A glutamine near the end of a helix marks this site on a DUF2218 domain-containing protein from Actinomycetes: all the VH binding loops of the starting antibody Fv converge on it. The structures and every effect on binding described here are computed predictions, plausible but unmeasured.

Target: MATDRPERYAKQLVSHWSKRGEAVEEDGALVQRWATGQVIVLRSVDDALEIEISVAEGDDAARFAQVVKEHLERFGQRDELDVVWHV

Starting design: VH: EVQLVESGGVLVKPGGSLKLSCAASGFTFSDYWMSWVRQTPEKRLEWVATIRTKSGKTYYTDDVKGRFTVSRDNARNNLFLQMSHLRSEDTGIYYCSRNTEGKLFAFWGRGTTLTVSS VL: DIQMTQSPTSLSVSVGETVTITCRISENVFGELAWYQQKEGKSPQLLVYAADNLADGVPSRFSGSGSGTQYSLKINSLQSEDFGNYYCQHQSISSSTFGGGTKVEIK

Backbone model:
């Protein structure tokens, strides 16, 4: 996700889901592990937020990716943000 | 206070066209994505369309793709739904709604009624 | 496509009773479920978002719960103003789907 504010959106996302799990810094990334087995890894880089996700066995990873995309894009409604997933 | 007032709903014959309007006040309209949601005579709720803040990306439910166009005028705080090739299944109350983070349809207008009947 | 089954379809209850409405979903929606109330002749109003968060101004007798494929709305000590229709919704910009509704009426 291209942005000049990657740290802001990362913090906003993990705060929004704070009931789902604690966010911790690991190896230069902000990592949130949900009690239900989802994992979100948020890495702030120059002019972008890099996002990795995983889900519990049997869950639809593409659906969870869409959930994450929609939240980030709505957080920055003014900025016309676009999350692009790579396989 | 957020206010959303829909208008333009009337009786239309099948195959007809109509443009609905939504007048917005009480917030910075250009900062928010806007949606149309309809309610059928059977009381079912159906999302119709969403438009982003800068006349960019639009989203439509499959049933209305190619027939409906959502648009906005940020200078006049108006949301529009241009409808064509109307069917009896399009009959219902049409609401506009302001999208917010986490609360997709937290604010609803009062609705405008469209009837598509022979 | 996501299929949503809301139950019961209708309830007949007295003031002061506790009501539970259930929404079952064909796939895991990761807690992206909302509840709405619609009173006769009025627009829908948001009660609960993201499964278990009360919307602003909603009385504390309302609560949402659930995860994965099953979610519930609970009304403790139902009041006369709580009669109406209730809808669950999968919260999505691109594929939003509503449940069929539950009519809650006076016994």
């Amino acid at each position: 996700m291209a942005t000049d504010r990657p740290e802001r959106y990362a913090k906003q996302l993990v705060s929004h889901w704070s009931k789902r799990g604690e966010a911790v810094e690991e190896d230069g990334a902000l990592v949130q592990r949900w009690a239900t087995g989802q994992v979100i890894v948020l890495r702030s880089v120059d002019d972008a937020l890099e996002i990795e996700i995983s889900v519990a066995e049997g869950d639809d990873a593409a659906r969870f990716a869409q959930v994450v995309k929609e939240h980030l894009e709505r957080f920055g409604q003014r900025d016309e943000l676009d999350v692009v997933w790579h396989v | 206070e957020v206010q959303l007032v829909e208008s333009g709903g009337v009786l239309v014959k099948p195959g007809g066209s109509l443009k609905l309007s939504c007048a917005a006040s009480g917030f910075t309209f250009s900062d928010y994505w806007m949606s149309w949601v309809r309610q059928t005579p059977e009381k079912r709720l159906e999302w119709v369309a969403t438009i982003r803040t800068k006349s960019g990306k639009t989203y439509y439910t499959d049933d209305v793709k190619g027939r409906f166009t959502v648009s906005r005028d940020n200078a006049r705080n108006n949301l529009f739904l241009q409808m064509s090739h109307l069917r009896s299944e399009d009959t219902g109350i049409y609401y506009c709604s302001r999208n917010t983070e986490g609360k997709l349809f937290a604010f609803w207008g009062r609705g405008t009624t469209l009837t598509v009947s022979s | 496509d996501i299929q949503m089954t809301q139950s019961p379809t209708s309830l007949s209850v007295s003031v002061g009773e506790t009501v539970t409405i259930t929404c079952r979903i064909s796939e895991n929606v990761f807690g992206e479920l909302a509840w709405y109330q619609q009173k006769e002749g009025k627009s829908p109003q948001l009660l609960v978002y993201a499964a278990d968060n009360l919307a602003d101004g909603v009385p504390s007798r309302f609560s949402g719960s659930g995860s994965g494929t099953q979610y519930s709305l609970k009304i403790n000590s139902l009041q006369s103003e709580d009669f109406g229709n209730y809808y669950c919704q999968h919260q999505s910009i691109s594929s939003s789907t509503f449940g069929g509704g539950t009519k809650v009426e006076i016994k």

Numbering is sequential along each chain, not by an antibody scheme. Binder residues are labelled VH or VL, and the rest are the target's. The glutamine is Gln77. VH also meets Glu73, Arg74, Arg78 and Glu80, while VL covers Glu70 and a partly hydrophobic patch around Arg63, Phe64 and Val67.

The predicted verdict on VH D31L with VL G31A, S92T and S94R is greatly reduced binding. At the start, VH Asp31 forms a salt bridge with Arg78, VL Ser92 and VL Ser94 hydrogen-bond to Glu70, and VL Gly31 grazes Arg20. The new design cannot be placed reliably on the target, so its contacts offer no explanation.

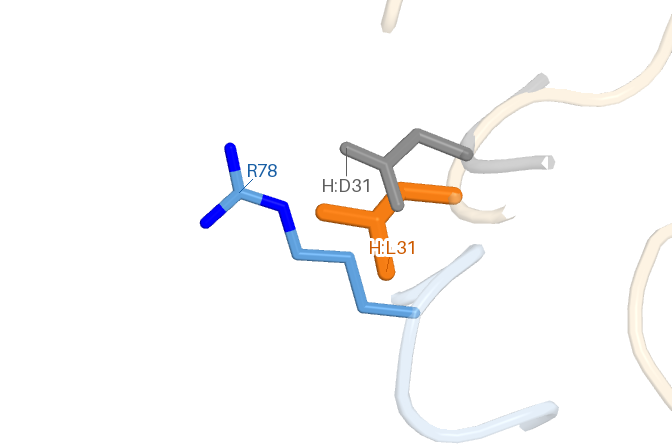
VH D31L beside Arg78, with the old side chain in gray, the new one in orange and the target in blue. These views use one predicted model apiece and draw its polar contacts as dashes; the discussion ignores those that don't recur across predictions.

Bottom line on VH T53R with VL F30Q, G31Q and I93H: much poorer predicted binding. The design gives up the VL Phe30 ring against Arg63 and Phe64, the VL Ile93 side chain against Glu70 and Arg74, and the VH Thr53 hydroxyl near Glu80. No dependable binding mode emerges. Trading nonpolar packing for polar groups may contribute, but no substitution is tested alone.

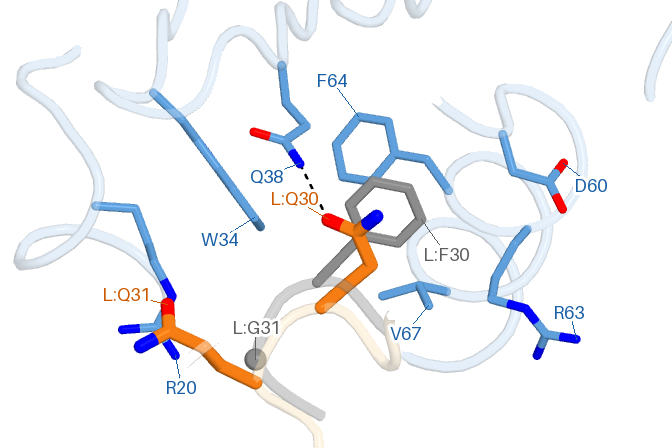
VL F30Q and G31Q among Arg20, Trp34, Arg63 and Phe64.

As for VH D31G, W33Y and G102P with VL F30L, the binder is predicted to bind about as well as before. The Arg78 salt bridge goes, and VH Tyr33 hydrogen-bonds to the Glu73 backbone but lacks the tryptophan's packing against Arg74. VH Pro102 now rests on His16, VL Leu30 stays against Arg63 and Phe64, and VH Glu101 pairs with Arg74. Gains may offset losses, and the starting design is kept.

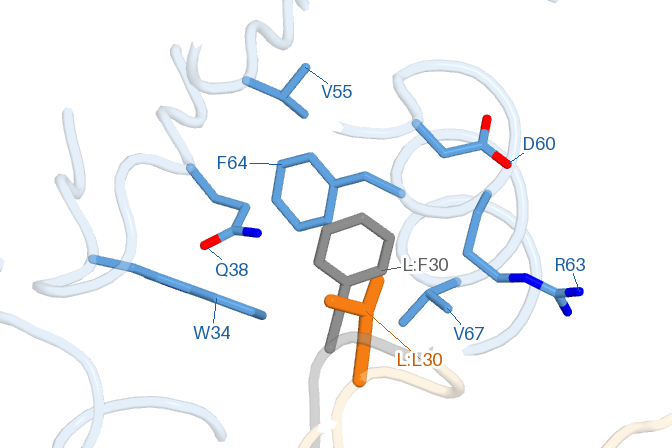
VL F30L among Gln38, Val55, Arg63, Phe64 and Val67.

The computed verdict on VH Y59G and T100R with VL I93T is reduced binding. VL Thr93 keeps the backbone hydrogen bond to Glu70 but no longer lies against Arg74, and VH Leu104 loses that residue too. VH Arg100 only skims Gln77, and VH position 59 has no lasting contact either way. Uncovering Arg74 may cost more than its new salt bridge with VL Glu32 returns.

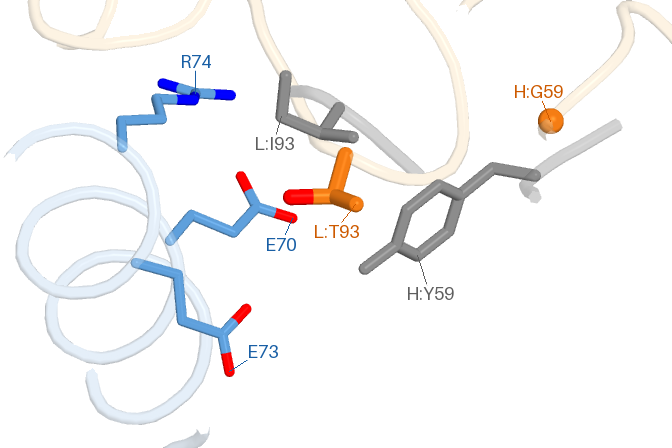
VL I93T and VH Y59G, shown with Glu70, Glu73 and Arg74.

Bottom line on VH T53I and Y59E: predicted binding essentially unaffected. VH Thr53 hydrogen-bonds to Glu80 and the Gln77 backbone, whereas isoleucine leans on Arg78 and Glu80. That packing may compensate for the lost bonds, including those from VH Arg52 to Leu81 and VH Lys54 to Glu80. VH Glu59 stays out of steady contact. Neither substitution is carried forward.

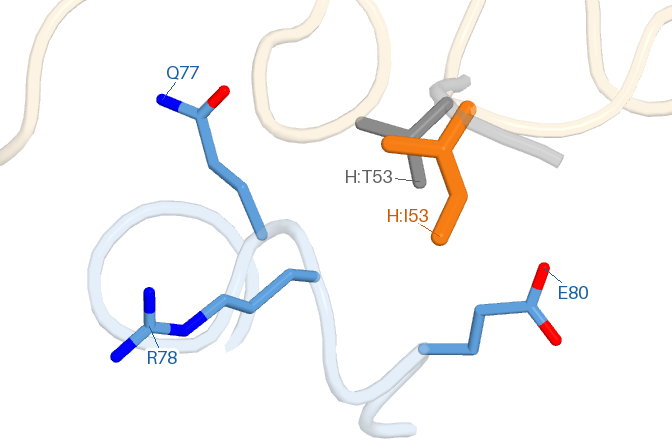
VH T53I beside Gln77, Arg78 and Glu80.

As for VH E101I with VL E32I, S92H and S94L, the binder is expected to bind worse. VH Ile101 still touches Phe75 but cannot form the glutamate's hydrogen bond to Gln12. VL Ile32 reaches Trp17 while losing the bond to His71. VL His92 preserves a bond to Glu70, but VL Leu94 does not. In this combination, extra nonpolar surface seems not to repay the polar contacts removed.

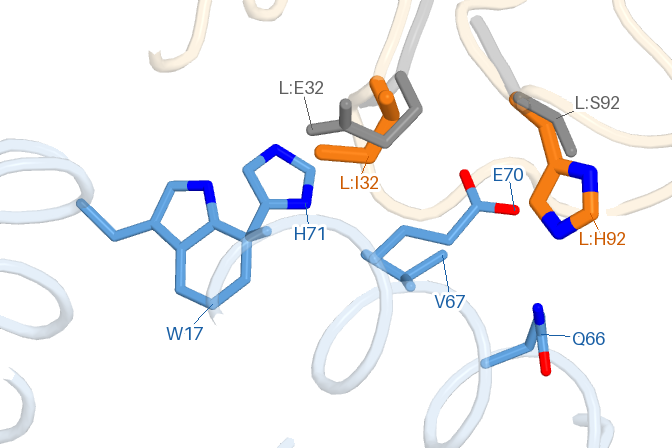
VL E32I and S92H with Trp17, Gln66, Val67, Glu70 and His71.

The modelled verdict on VH D31N and L104M with VL F30I is weaker binding. VH Asn31 stays against Arg78 without the salt bridge, and VH Met104 largely loses the leucine's contact with Arg74. VL Ile30 holds Arg63 and Phe64 and adds Trp34, but leaves Gln38, Val55 and Asp59. A short, branched side chain may fill this patch less well than a ring, though the loss could lie with any of the substitutions.

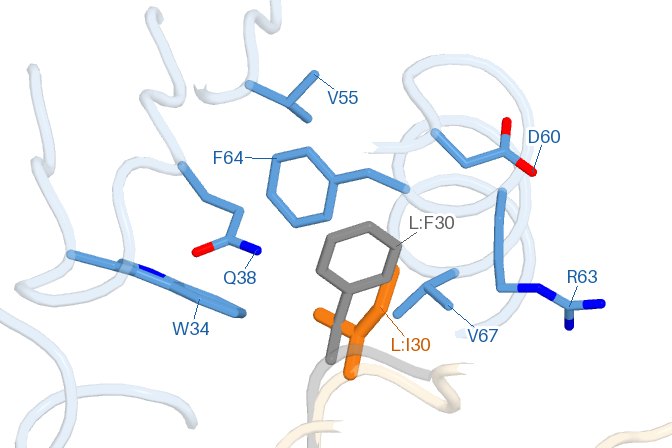
VL F30I among Trp34, Gln38, Val55, Arg63 and Phe64.

Bottom line on VH E101L with VL E27Y, D52Y and S94R: poorer predicted binding. VH Leu101 touches Gln12 and Phe75 without a hydrogen bond, and VL Tyr27 forfeits the salt bridge to Arg63. VL Tyr52 gains contact with Lys19 and Arg20. VL Arg94 pairs with Glu70 and Glu73 but sits near the positive Lys69. That repulsion and the missing glutamates may outweigh the new pairings.

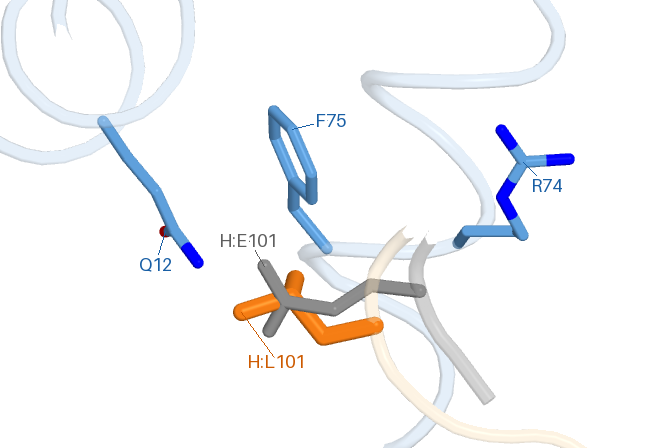
VH E101L beside Gln12, Arg74 and Phe75.

As for VL G31F and S95A, the binder ends up with better predicted binding. Where glycine hardly reached Arg20, VL Phe31 lies against Arg20, Trp34 and Thr36, although VL Ala50 loses its backbone bond to Arg20. A flat ring suits both a tryptophan and the long side chain of an arginine. VL position 95 has no stable contact before or after, so the phenylalanine is the likelier cause, without being isolated. Both substitutions enter the best design so far.

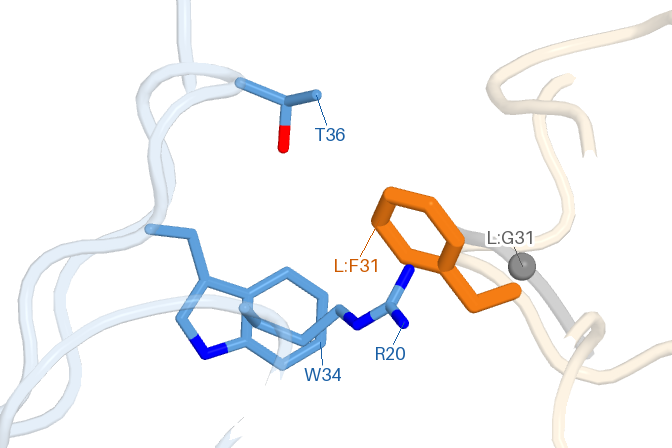
VL G31F with Arg20, Trp34 and Thr36.

The predicted verdict on VH D31N and G102S is roughly unchanged binding. In the best design so far, VH Asp31 rests against Arg78 without a salt bridge, and the similarly shaped asparagine does the same. VH Ser102, like the glycine, only brushes His16 and Arg74. Little changes at the interface, and neither substitution is kept.

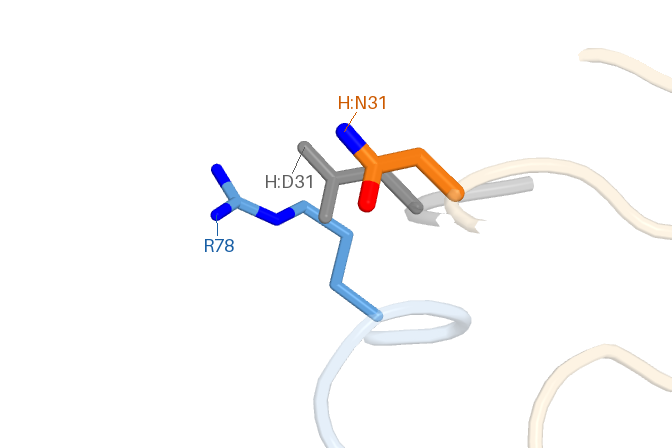
VH D31N beside Arg78.

Bottom line on VH T53A and G102S with VL F30L and S92W: poorer computed binding. VH Ala53 loses a backbone bond to Glu80, and VL Trp92 exchanges the Glu70 hydrogen bond for contact with Arg63 and Val67. VL Leu30 shifts from Gln38 and Asp59 toward Trp34 and Val67, while VH Ser102 remains marginal. VH Asn99 also loses its bond to Gln77, so a thinner hydrogen-bond network is a plausible cause.

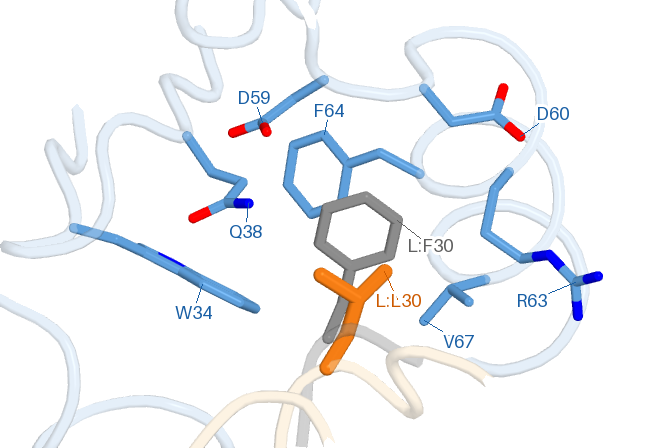
VL F30L among Trp34, Gln38, Asp59, Phe64 and Val67.

As for VH K54G with VL F30Y, the binder is predicted to bind worse. VH Gly54 retains the backbone bond to Glu80 but not the lysine's packing. VL Tyr30 keeps the ring contacts and adds hydrogen bonds to Asp59 and the Asp60 backbone, while VL Ile2 leaves Arg63. These contacts do not clearly explain the result. Stripping water from the hydroxyl or loosening the VH loop could carry a cost.

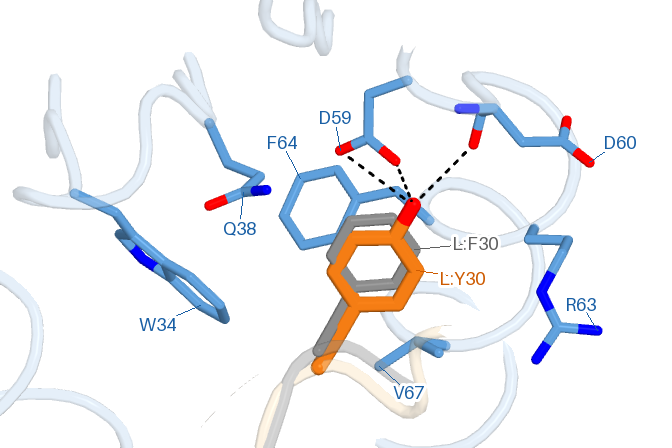
VL F30Y with Gln38, Asp59, Asp60, Arg63 and Phe64.

The modelled verdict on VH R52I and N99A with VL D52E is reduced binding. VH Arg52 forms a salt bridge with Glu73 and bonds to the Leu81 backbone, and isoleucine replaces neither interaction. VH Ala99 loses the backbone bond to Gln77. VL Glu52 keeps the aspartate's salt bridge with Arg20, though not its backbone bond to Lys19. The VH losses look the more likely cause.

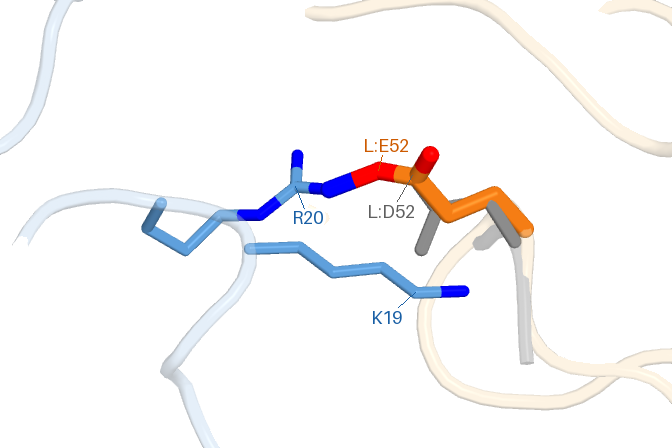
VL D52E beside Lys19 and Arg20.

Bottom line on VH Y32N and G102E with VL I93G: improved predicted binding. VH Asn32 hydrogen-bonds to Gln77, which the tyrosine only grazed. VH Glu102 reaches where glycine could not, bonding to Gln12 and His16 and touching Phe75, and VH Glu101 gains a salt bridge with Arg8. These polar gains apparently outweigh the loss of VL Ile93's hold on Glu70 and Arg74 and of VH Arg52's salt bridge. This becomes the best design so far.

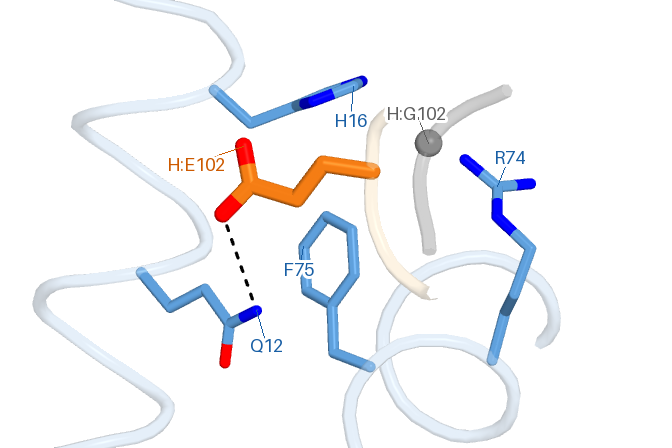
VH G102E with Gln12, His16, Arg74 and Phe75.

As for VH D31N and G56V with VL A51T, the binder is expected to bind worse. VH Asn31 still lies against Arg78, VH Val56 makes no lasting contact, and VL Thr51 skims Arg20 as alanine did. The contacts do not account for the drop. Valine may strain a loop shape that glycine allows.

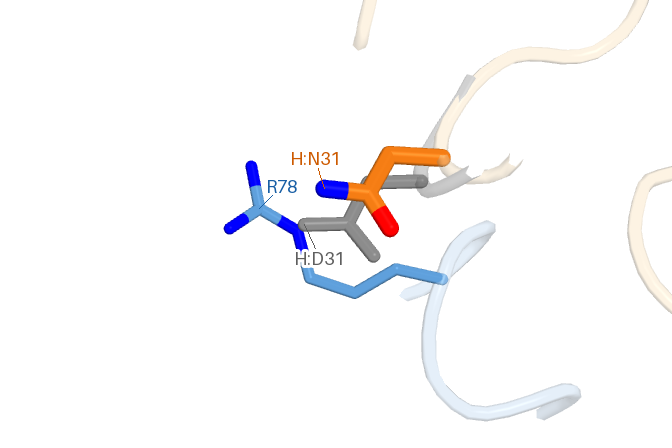
VH D31N shown with Arg78.

The computed verdict on VH W33F and K103Q with VL E32S and G93I is improved binding. VL Ile93 returns, restoring its backbone bond to Glu70 and its packing against Glu70 and Arg74. The smaller VH Phe33 keeps Gln77 but releases Glu73 and Arg74, and VH Arg52 pairs with Glu73 again. VL Ser32 gives up bonds to His71 and Arg74, VH Gln103 just reaches Arg74, and VH Glu102 loses its His16 bond and Phe75 packing. The recovered contacts may drive the gain, and the whole set is kept.

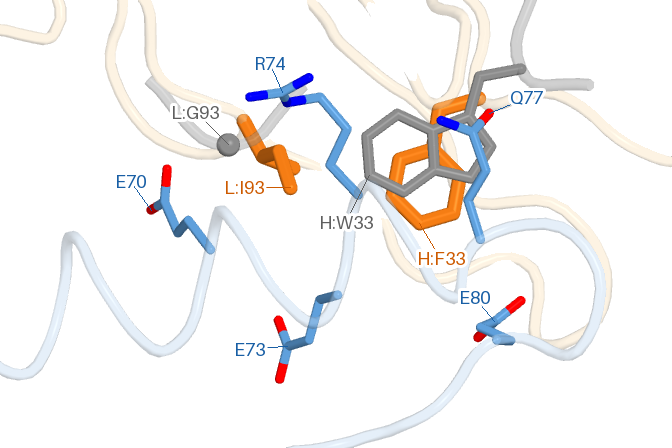
VH W33F and VL G93I with Glu70, Glu73, Arg74 and Gln77.

Bottom line on VH D31V and N32G: much poorer predicted binding. VH Val31 still meets Arg78, but VH Gly32 has no amide side chain to bond with Gln77. VH Phe33 and VH Thr53 also lose hydrogen bonds to Gln77, and the latter loses its backbone bond to Glu80. The spread of the losses suggests that this pair of substitutions unsettles the neighbouring loops.

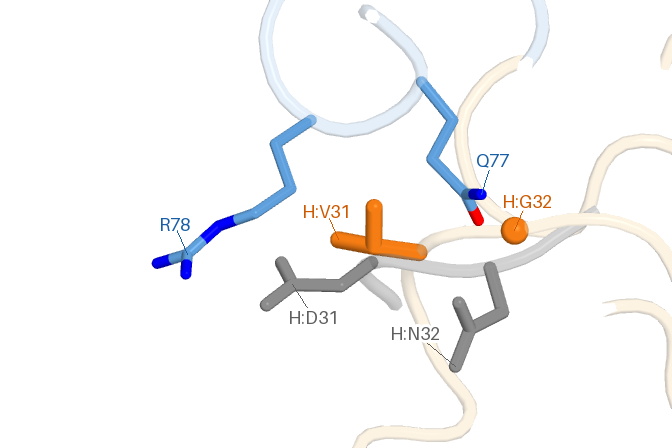
VH D31V and N32G beside Gln77 and Arg78.

The best design overall carries VH Y32N, W33F, G102E and K103Q with VL G31F, E32S and S95A. It is predicted to bind far better than the start, with a confidently modelled interface.

Final design: VH: EVQLVESGGVLVKPGGSLKLSCAASGFTFSDNFMSWVRQTPEKRLEWVATIRTKSGKTYYTDDVKGRFTVSRDNARNNLFLQMSHLRSEDTGIYYCSRNTEEQLFAFWGRGTTLTVSS VL: DIQMTQSPTSLSVSVGETVTITCRISENVFFSLAWYQQKEGKSPQLLVYAADNLADGVPSRFSGSGSGTQYSLKINSLQSEDFGNYYCQHQSISASTFGGGTKVEIK

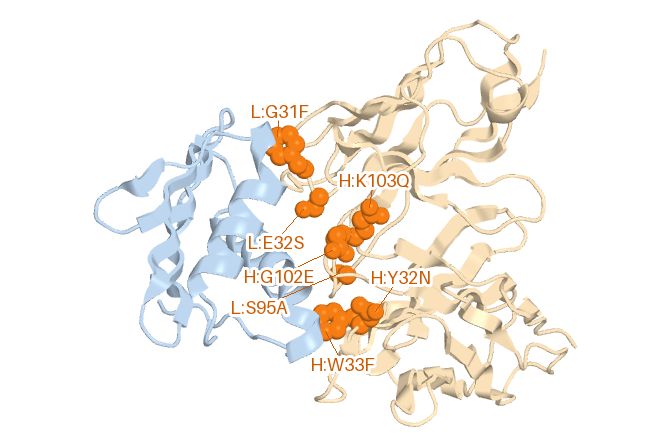
The whole final complex, with the target in pale blue, the binder in pale orange and side chains that differ from the start as orange spheres.

On the VH side, the predictions favor a hydrogen-bond network around Gln77 and Glu80. Gln77 takes an amide side chain from VH Asn32 and backbone bonds from VH Phe33, VH Asn99 and VH Thr100, while VH positions 53 to 55 hold Glu80 with hydroxyls and backbone groups. Complementary charges flank the network, VH Arg52 against Glu73 and VH Glu101 against Arg8.

On the VL side, they favor phenylalanines at positions 30 and 31, spanning the surface from Arg63 and Phe64 to Trp34 and Arg20. Glu70 is suited by small hydroxyl side chains at VL positions 92 and 94. VL Ile93 between them adds packing against Arg74, although one improved design does without it.

Because substitutions always come in groups, the cautions are provisional. The predictions argue against replacing VL Phe30, putting aliphatic side chains at VH positions 31, 52 or 101, enlarging the serines that face Glu70, and disturbing the loops that enclose Gln77.